What makes a better minibinder against a bacterial four helix bundle protein?

The surface this binder covers is mostly helical. A stretch near the target's C-terminus mixes nonpolar side chains with lysine and arginine, and the N-terminal segment and part of a middle helix lie alongside it. The target is a bacterial four helix bundle protein, and the 77-residue minibinder meets it with helices 1 and 4.

Target sequence: MKNFKELNVWQKSYALCREIYKTTHAFPVEEKYGLSSQMRRAAISIPSNIAEGYGRKTILDYVRCLYIAYGSICELETQILLSGDLNYLNESDKNALLEKLKEVERMLMALIKSLENKKTLNP

Starting binder: QFDESDPLVKARFKDEGEVFVSILAWYDEETAEEFKAFVNSDDFSLESVRSFFEDNGYGFLFQYFLIAFHLYLEEAQ

A model of the two together, with the target as the first chain:
């Protein structure tokens, strides 16, 4: 593997960031420094931590970064659900974002699982 | 750097294969059973694993296989 930008999970999480920016641009101006800002920060954190983990030398450090990305997925999910409840997102747009976030979550958990199941190397 | 003919490398390569049987089952249990049989075959190699994942639409899992296998060998040293 040559570069984190080749990772499909990174590409999909990055694309989700762009969608969150577009979506939150339509939110009320009162949320500019509130929910909109918080959602964008959570969304950016996902591909950022996947990329940071890729640069780590040990499995333990890599997995730590990936769990930070997982926490940001949970944060963003909460914020998307809230955005629906506040009527900032219609049901269709909310469900489309949740489906994309779930895809990223499943791909991220597969990566974590592939790294955590190293139990037989030694001795 | 690794030698695919080294018995220790082969054993680790097979261990990675078995982990990915369980991961594949999250997505497609039938494909996971095919991969399980493949892991135990004489055709089980890095290139054939790439082909298996890519041909079945799971190329992203091959990315993970490479990452996990490479890091695993690095930590073994």
């Amino acid at each position: 593997m040559k570069n984190f930008k080749e990772l499909n999970v990174w590409q999909k999480s990055y694309a989700l960031c762009r969608e969150i920016y577009k979506t939150t641009h339509a939110f009320p101006v009162e949320e500019k420094y509130g929910l909109s800002s918080q959602m964008r920060r959570a969304a950016i954190s996902i591909p950022s931590n996947i990329a940071e983990g890729y640069g780590r030398k040990t499995i333990l450090d890599y997995v730590r970064c990936l769990y930070i990305a997982y926490g940001s997925i949970c944060e963003l999910e909460t914020q998307i659900l809230l955005s629906g409840d506040l009527n900032y997102l219609n049901e269709s747009d909310k469900n489309a974002l949740l489906e994309k976030l779930k895809e990223v979550e499943r791909m991220l958990m597969a990566l974590i699982k592939s790294l955590e199941n190293k139990k037989t190397l030694n001795p | 750097q690794f030698d695919e003919s080294d018995p220790l490398v082969k054993a680790r390569f097979k261990d990675e294969g078995e982990v990915f049987v369980s991961i594949l089952a999250w997505y497609d249990e039938e494909t996971a059973e095919e991969f399980k049989a493949f892991v135990n075959s004489d055709d089980f190699s890095l290139e054939s694993v790439r082909s298996f994942f890519e041909d079945n639409g799971y190329g992203f899992l091959f990315q993970y296989f490479l990452i996990a296998f490479h890091l695993y060998l690095e930590e073994a040293q």

All structures and outcomes here are computed predictions, not lab measurements. Each round mutates the baseline, meaning the best binder so far.

1. W26D replaces a helix 1 tryptophan that rests on target M109, A110 and K113. The mutation makes for a better predicted binder and enters the baseline. D26 forms a salt bridge with target K113, while binder Y64 loses contact with target V9. Charge pairing seems to suit this spot better than a bulky ring.

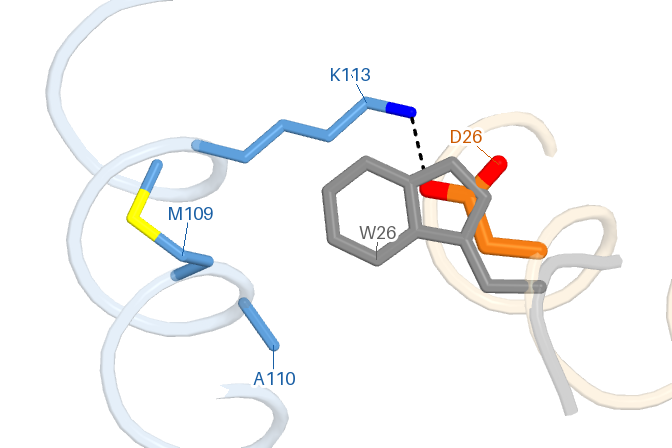
W26D beside target M109, A110 and K113, with the old side chain gray, the new one orange and target residues blue. Here and below, any dashes link polar atoms that lie close in one sampled model; some don't hold up in repeat predictions, and the text doesn't count them.

2. L66E and Y72F alter helix 4, where L66 has no steady partner and Y72 lies against target K118. Following these mutations, the design is predicted to bind far more strongly, and both are kept. E66 grazes target M1, F72 touches target K118 and L121, and binder Y64 regains target V9. Removing a hydroxyl may improve packing, and glutamate may tolerate solvent better than leucine, but their contributions cannot be separated.

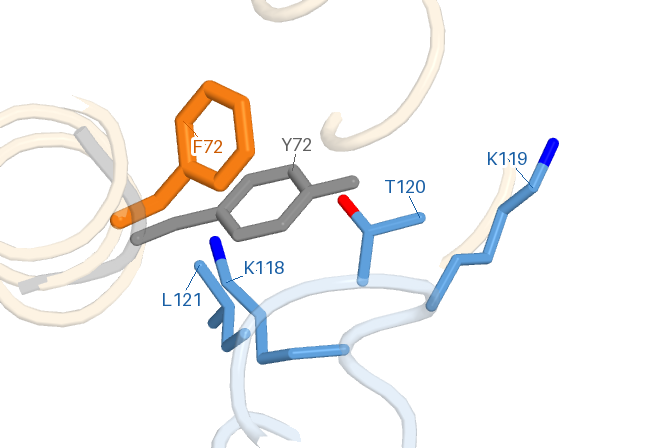
Y72F beside target K118, K119, T120 and L121.

3. L71M changes a helix 4 leucine that sits against target I59 and Y62. Modelled binding comes out about equal to the baseline, so L71 stays. Methionine keeps both partners and adds target T58, suggesting that either nonpolar side chain fills the space adequately.

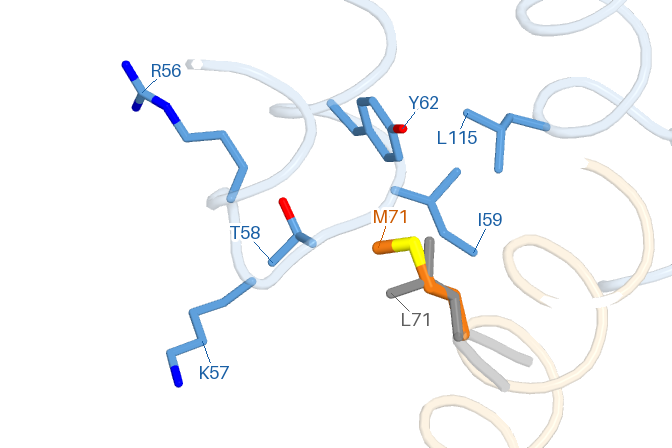
L71M near target T58, I59 and Y62.

4. Q63N and E75R both fall in helix 4. Q63 touches target M1 and L7 and hydrogen bonds to the backbone of target E6 and N8, while E75 only brushes target I59 and L121. We'd expect this variant to bind far more weakly than the baseline. It has no reliable placement on the target. Asparagine may be too short to reach the backbone, though arginine could also be unwelcome near a lysine-rich surface.

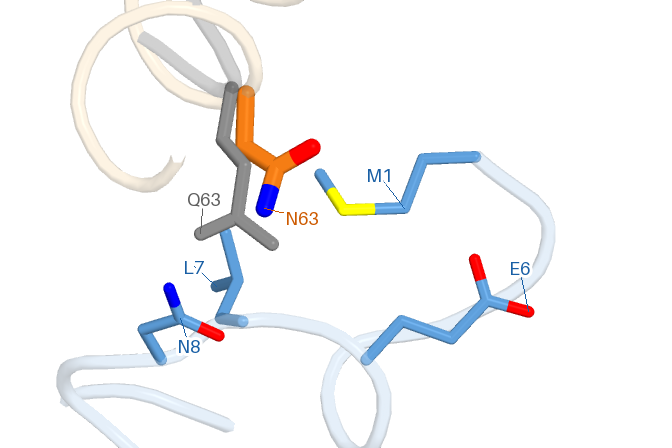
Q63N laid onto the earlier design's pose, with target M1, E6, L7 and N8.

5. Q63W alone replaces that glutamine, with its hydrogen bonds to the target's N-terminal backbone. Predicted affinity drops sharply. No dependable bound structure emerges, but a large, rigid indole probably cannot reproduce the fit of a slender amide.

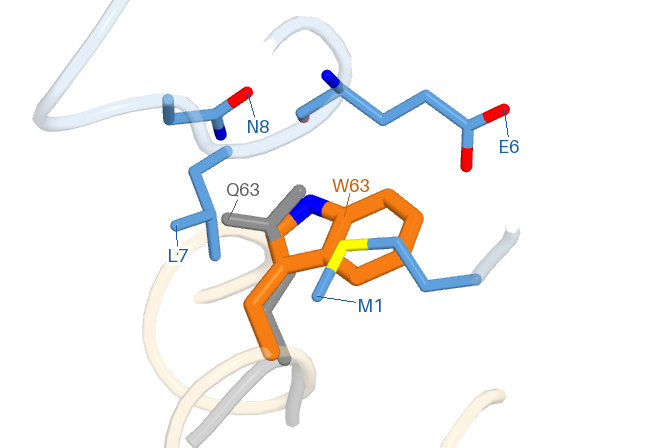
Q63W superimposed on the earlier design's pose, with target M1, E6, L7 and N8.

6. I23Y swaps a helix 1 isoleucine nestled against target K113 and S114. The mutation renders the modelled binder far less sticky toward the target. Its position becomes uncertain, plausibly because tyrosine needs more room than these adjoining helices allow.

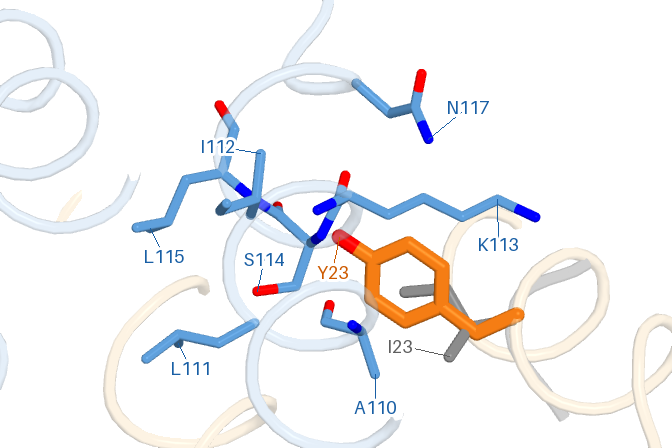
I23Y laid onto the earlier design's pose, near target A110, K113 and S114.

7. Y64R replaces a helix 4 tyrosine that contacts target V9, M107, A110 and L111 and hydrogen bonds to the M107 backbone. This makes for a far worse predicted binder. The new contacts cannot be assigned, but burying a charge in this nonpolar patch is likely to be costly.

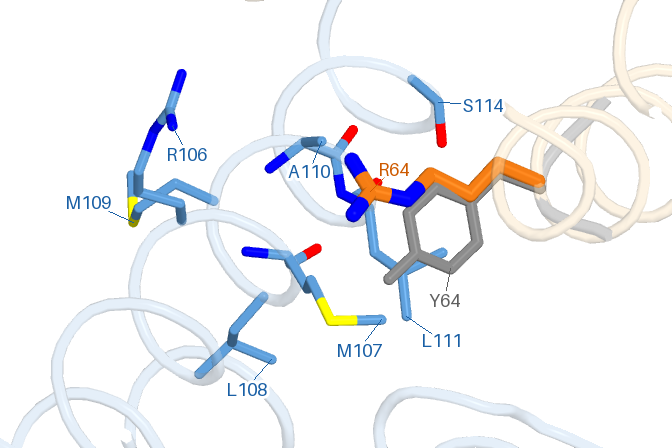
Y64R overlaid on the earlier design's pose, near target M107, A110 and L111.

8. Q63T and A68F change two helix 4 residues: the glutamine bonded to the backbone of target E6 and N8, and an alanine that skims target S114 and L115. Following the pair, the design is expected to bind far more weakly. It finds no convincing bound arrangement. Threonine may fall short of the backbone, phenylalanine may crowd the target helix, or both.

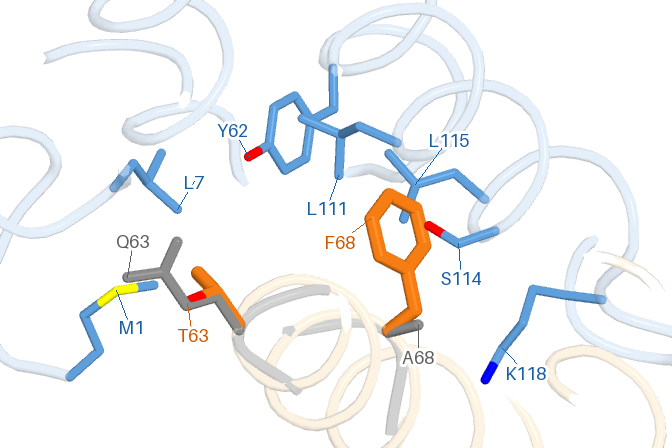
A68F and Q63T laid onto the earlier design's pose, near target M1, L7, S114 and L115.

9. R12I replaces a helix 1 arginine with no consistent target contact in the baseline. Predicted binding comes out stronger, so I12 joins D26, E66 and F72 in the baseline. I12 has no steady partner either, although binder E66 gains a hydrogen bond to the backbone of target M1. Local contacts don't explain the gain; less positive charge near a basic target surface is one possibility.

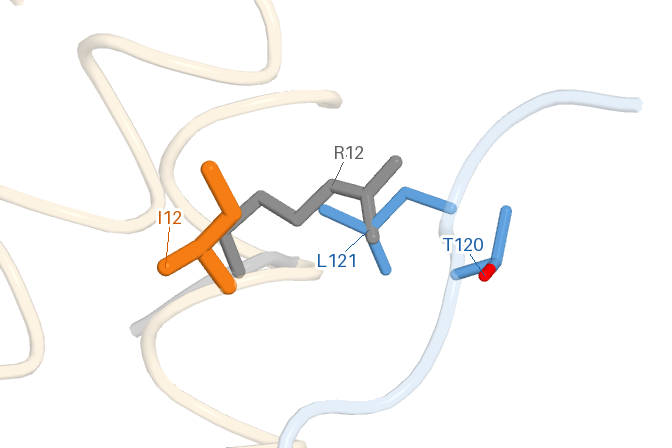
R12I with target T120 and L121.

10. D26A removes the helix 1 aspartate, which now has a backbone hydrogen bond with target R106 as well as its salt bridge to target K113. We'd expect far weaker binding than the baseline's. A26 makes no lasting contact, and binder E66 loses its bond to target M1. This suggests that aspartate helps through its own interactions, beyond simply being smaller than tryptophan.

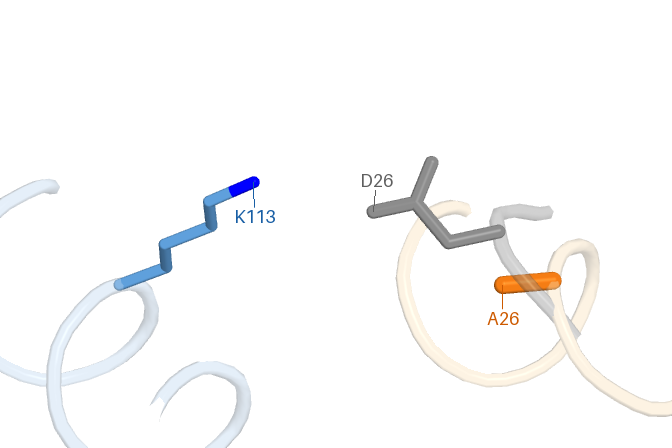
D26A beside target K113.

11. I23D and A68S change the helix 1 isoleucine on target K113 and S114 and the helix 4 alanine lightly touching target S114 and L115. Computed affinity falls steeply. D23 forms a salt bridge with target K113 but leaves S114, S68 keeps alanine's faint contacts, and binder D26 loses its bond to target R106. The new ion pair may not repay the lost nonpolar packing, though serine could share the blame.

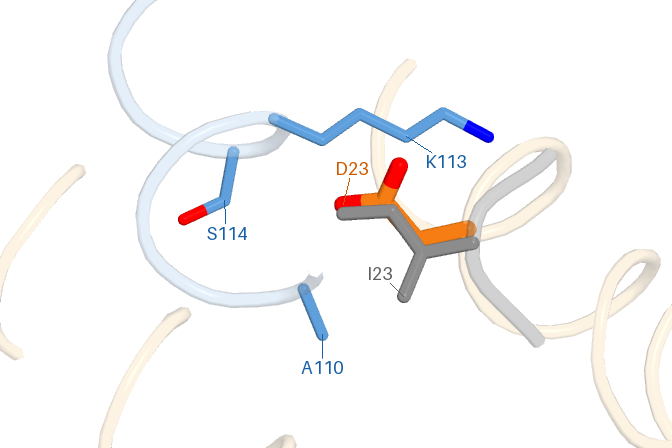
I23D beside target A110, K113 and S114.

12. I23K puts lysine in place of the same isoleucine against target K113 and S114. It leaves the binder far less sticky in the prediction, with no trustworthy placement. Repulsion from target K113 may contribute, but alongside the tyrosine and aspartate variants, the simpler inference is that this position prefers a compact nonpolar side chain.

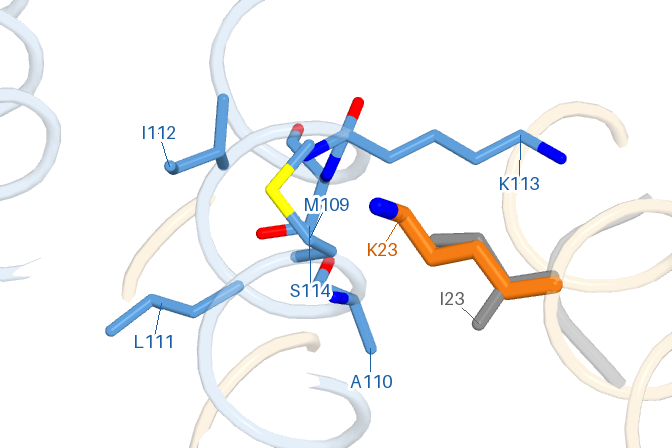
I23K superimposed on the earlier design's pose, near target A110, K113 and S114.

13. Y27Q and F60V replace two aromatics. Y27 in helix 1 leans on target R106 and hydrogen bonds to its backbone, while F60 in helix 4 covers target N8 and M107. Together the mutations make for a much worse predicted binder. The bound geometry is unresolved. Losing both rings probably strips packing from this end of the interface, but neither mutation can be singled out.

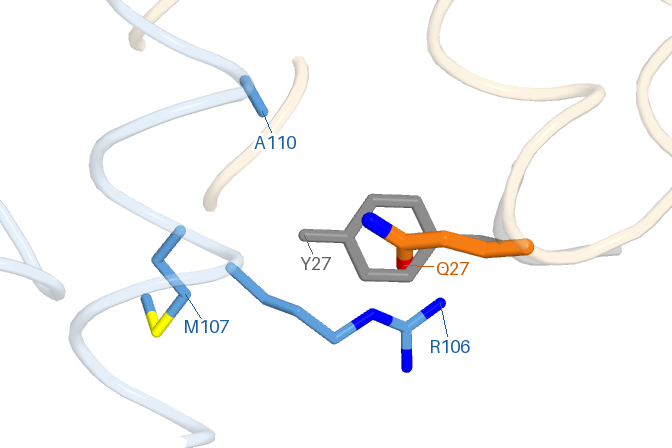
Y27Q laid onto the earlier design's pose, with target R106, M107 and A110.

14. F72D changes the helix 4 phenylalanine that now lies against target I59, L115 and K118. After this mutation, the design is predicted to bind far more weakly. D72 makes a salt bridge with target K118, and binder A68 gains a backbone hydrogen bond to that lysine. However, the ring's packing disappears, binder L71 leaves target Y62, and binder E66 loses its bond to target M1. Nonpolar coverage apparently matters more here than charge pairing.

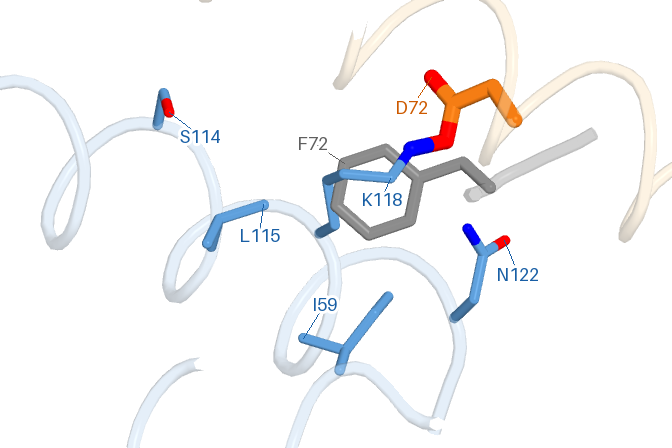
F72D near target I59, L115 and K118.

15. Y27D and E75Q replace the helix 1 tyrosine on target R106 and a helix 4 glutamate that just reaches target I59. Modelled binding comes out weaker than the baseline's. D27 has no stable partner, Q75 still grazes target I59, and binder D26 and E66 lose their hydrogen bonds to target R106 and M1, respectively. The missing tyrosine looks the likelier cause, although it is not tested alone.

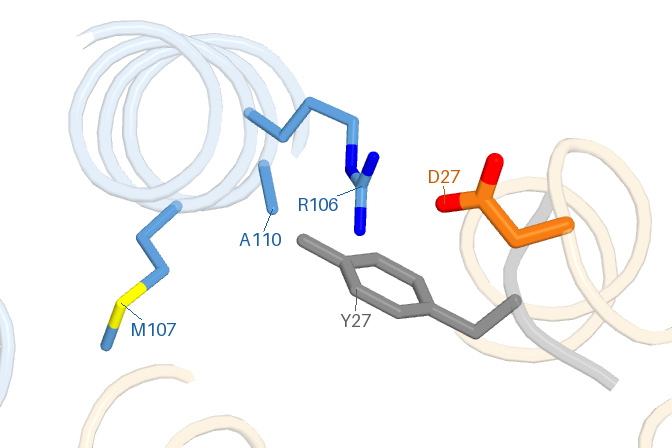
Y27D beside target R106, M107 and A110.

16. E18D and F20N alter helix 1, where E18 has no regular target contact and F20 rests on target S114. We'd expect binding far below the baseline's. Neither new residue holds a contact. Binder E16, I67 and A68 pick up packing on target K118, L7 and L115, respectively, but binder Q63 leaves target L7, and binder D26 and E66 lose their hydrogen bonds. Removing the ring may shift how the binder sits, though an effect of E18D cannot be excluded.

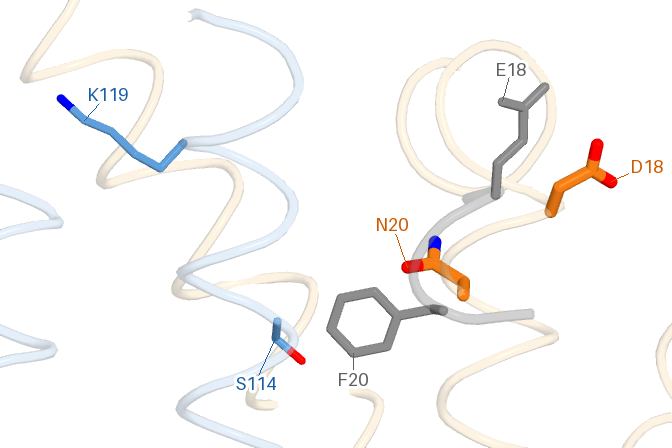
F20N and E18D with target S114 and K119.

17. Y64Q replaces the helix 4 tyrosine that spans target V9, M107, A110 and L111 and bonds to the M107 backbone. Predicted affinity moves downward. Q64 keeps only target L111. Binder I23 and F72 gain target A110 and N117, while binder Q63, E66 and I67 lose interactions with target L7, M1 and Y54, respectively. Like arginine, glutamine seems a poor substitute for the ring, with its neutrality perhaps explaining the milder penalty.

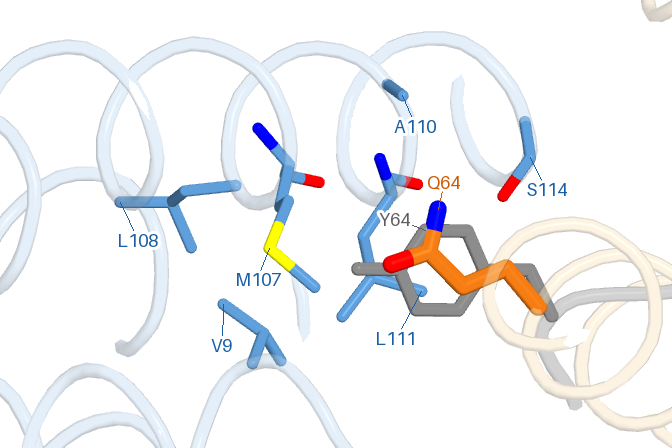
Y64Q near target V9, M107, A110 and L111.

The best design of the series carries R12I, W26D, L66E and Y72F, and is predicted to bind far better than the start, with a confidently modelled interface.

Final binder: QFDESDPLVKAIFKDEGEVFVSILADYDEETAEEFKAFVNSDDFSLESVRSFFEDNGYGFLFQYFEIAFHLFLEEAQ

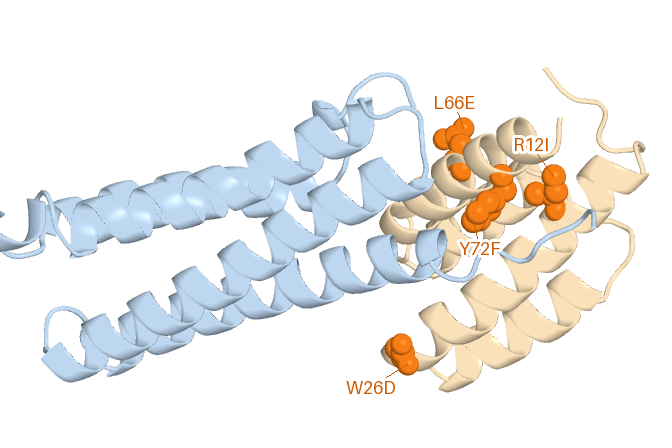
The whole final complex, with the target pale blue, the binder pale orange and side chains that differ from the start as orange spheres.

So what does this target want? On binder helix 4, the predictions favor glutamine at 63 to reach the target's N-terminal backbone, tyrosine at 64 on the nonpolar patch around target M107, and phenylalanine at 72 against target I59, L115 and K118. Binder F60 and I67 add packing, and position 71 accepts leucine or methionine. Glutamate at 66 and a small alanine at 68 belong to the best design, though their evidence comes only from paired mutations.

On binder helix 1, the predictions favor a compact nonpolar residue at 23, aspartate at 26 to pair with target K113, and isoleucine over arginine at 12. The rings at 20 and 27 are probably worth keeping too. They disfavor bulk or charge at 23, shorter or bulkier substitutes for Q63, and polar replacements for the rings at 64 and 72. Above all, they argue against placing an acid beside every target lysine: salt bridges form from binder positions 23, 26 and 72, but only the one at 26 accompanies better predicted binding.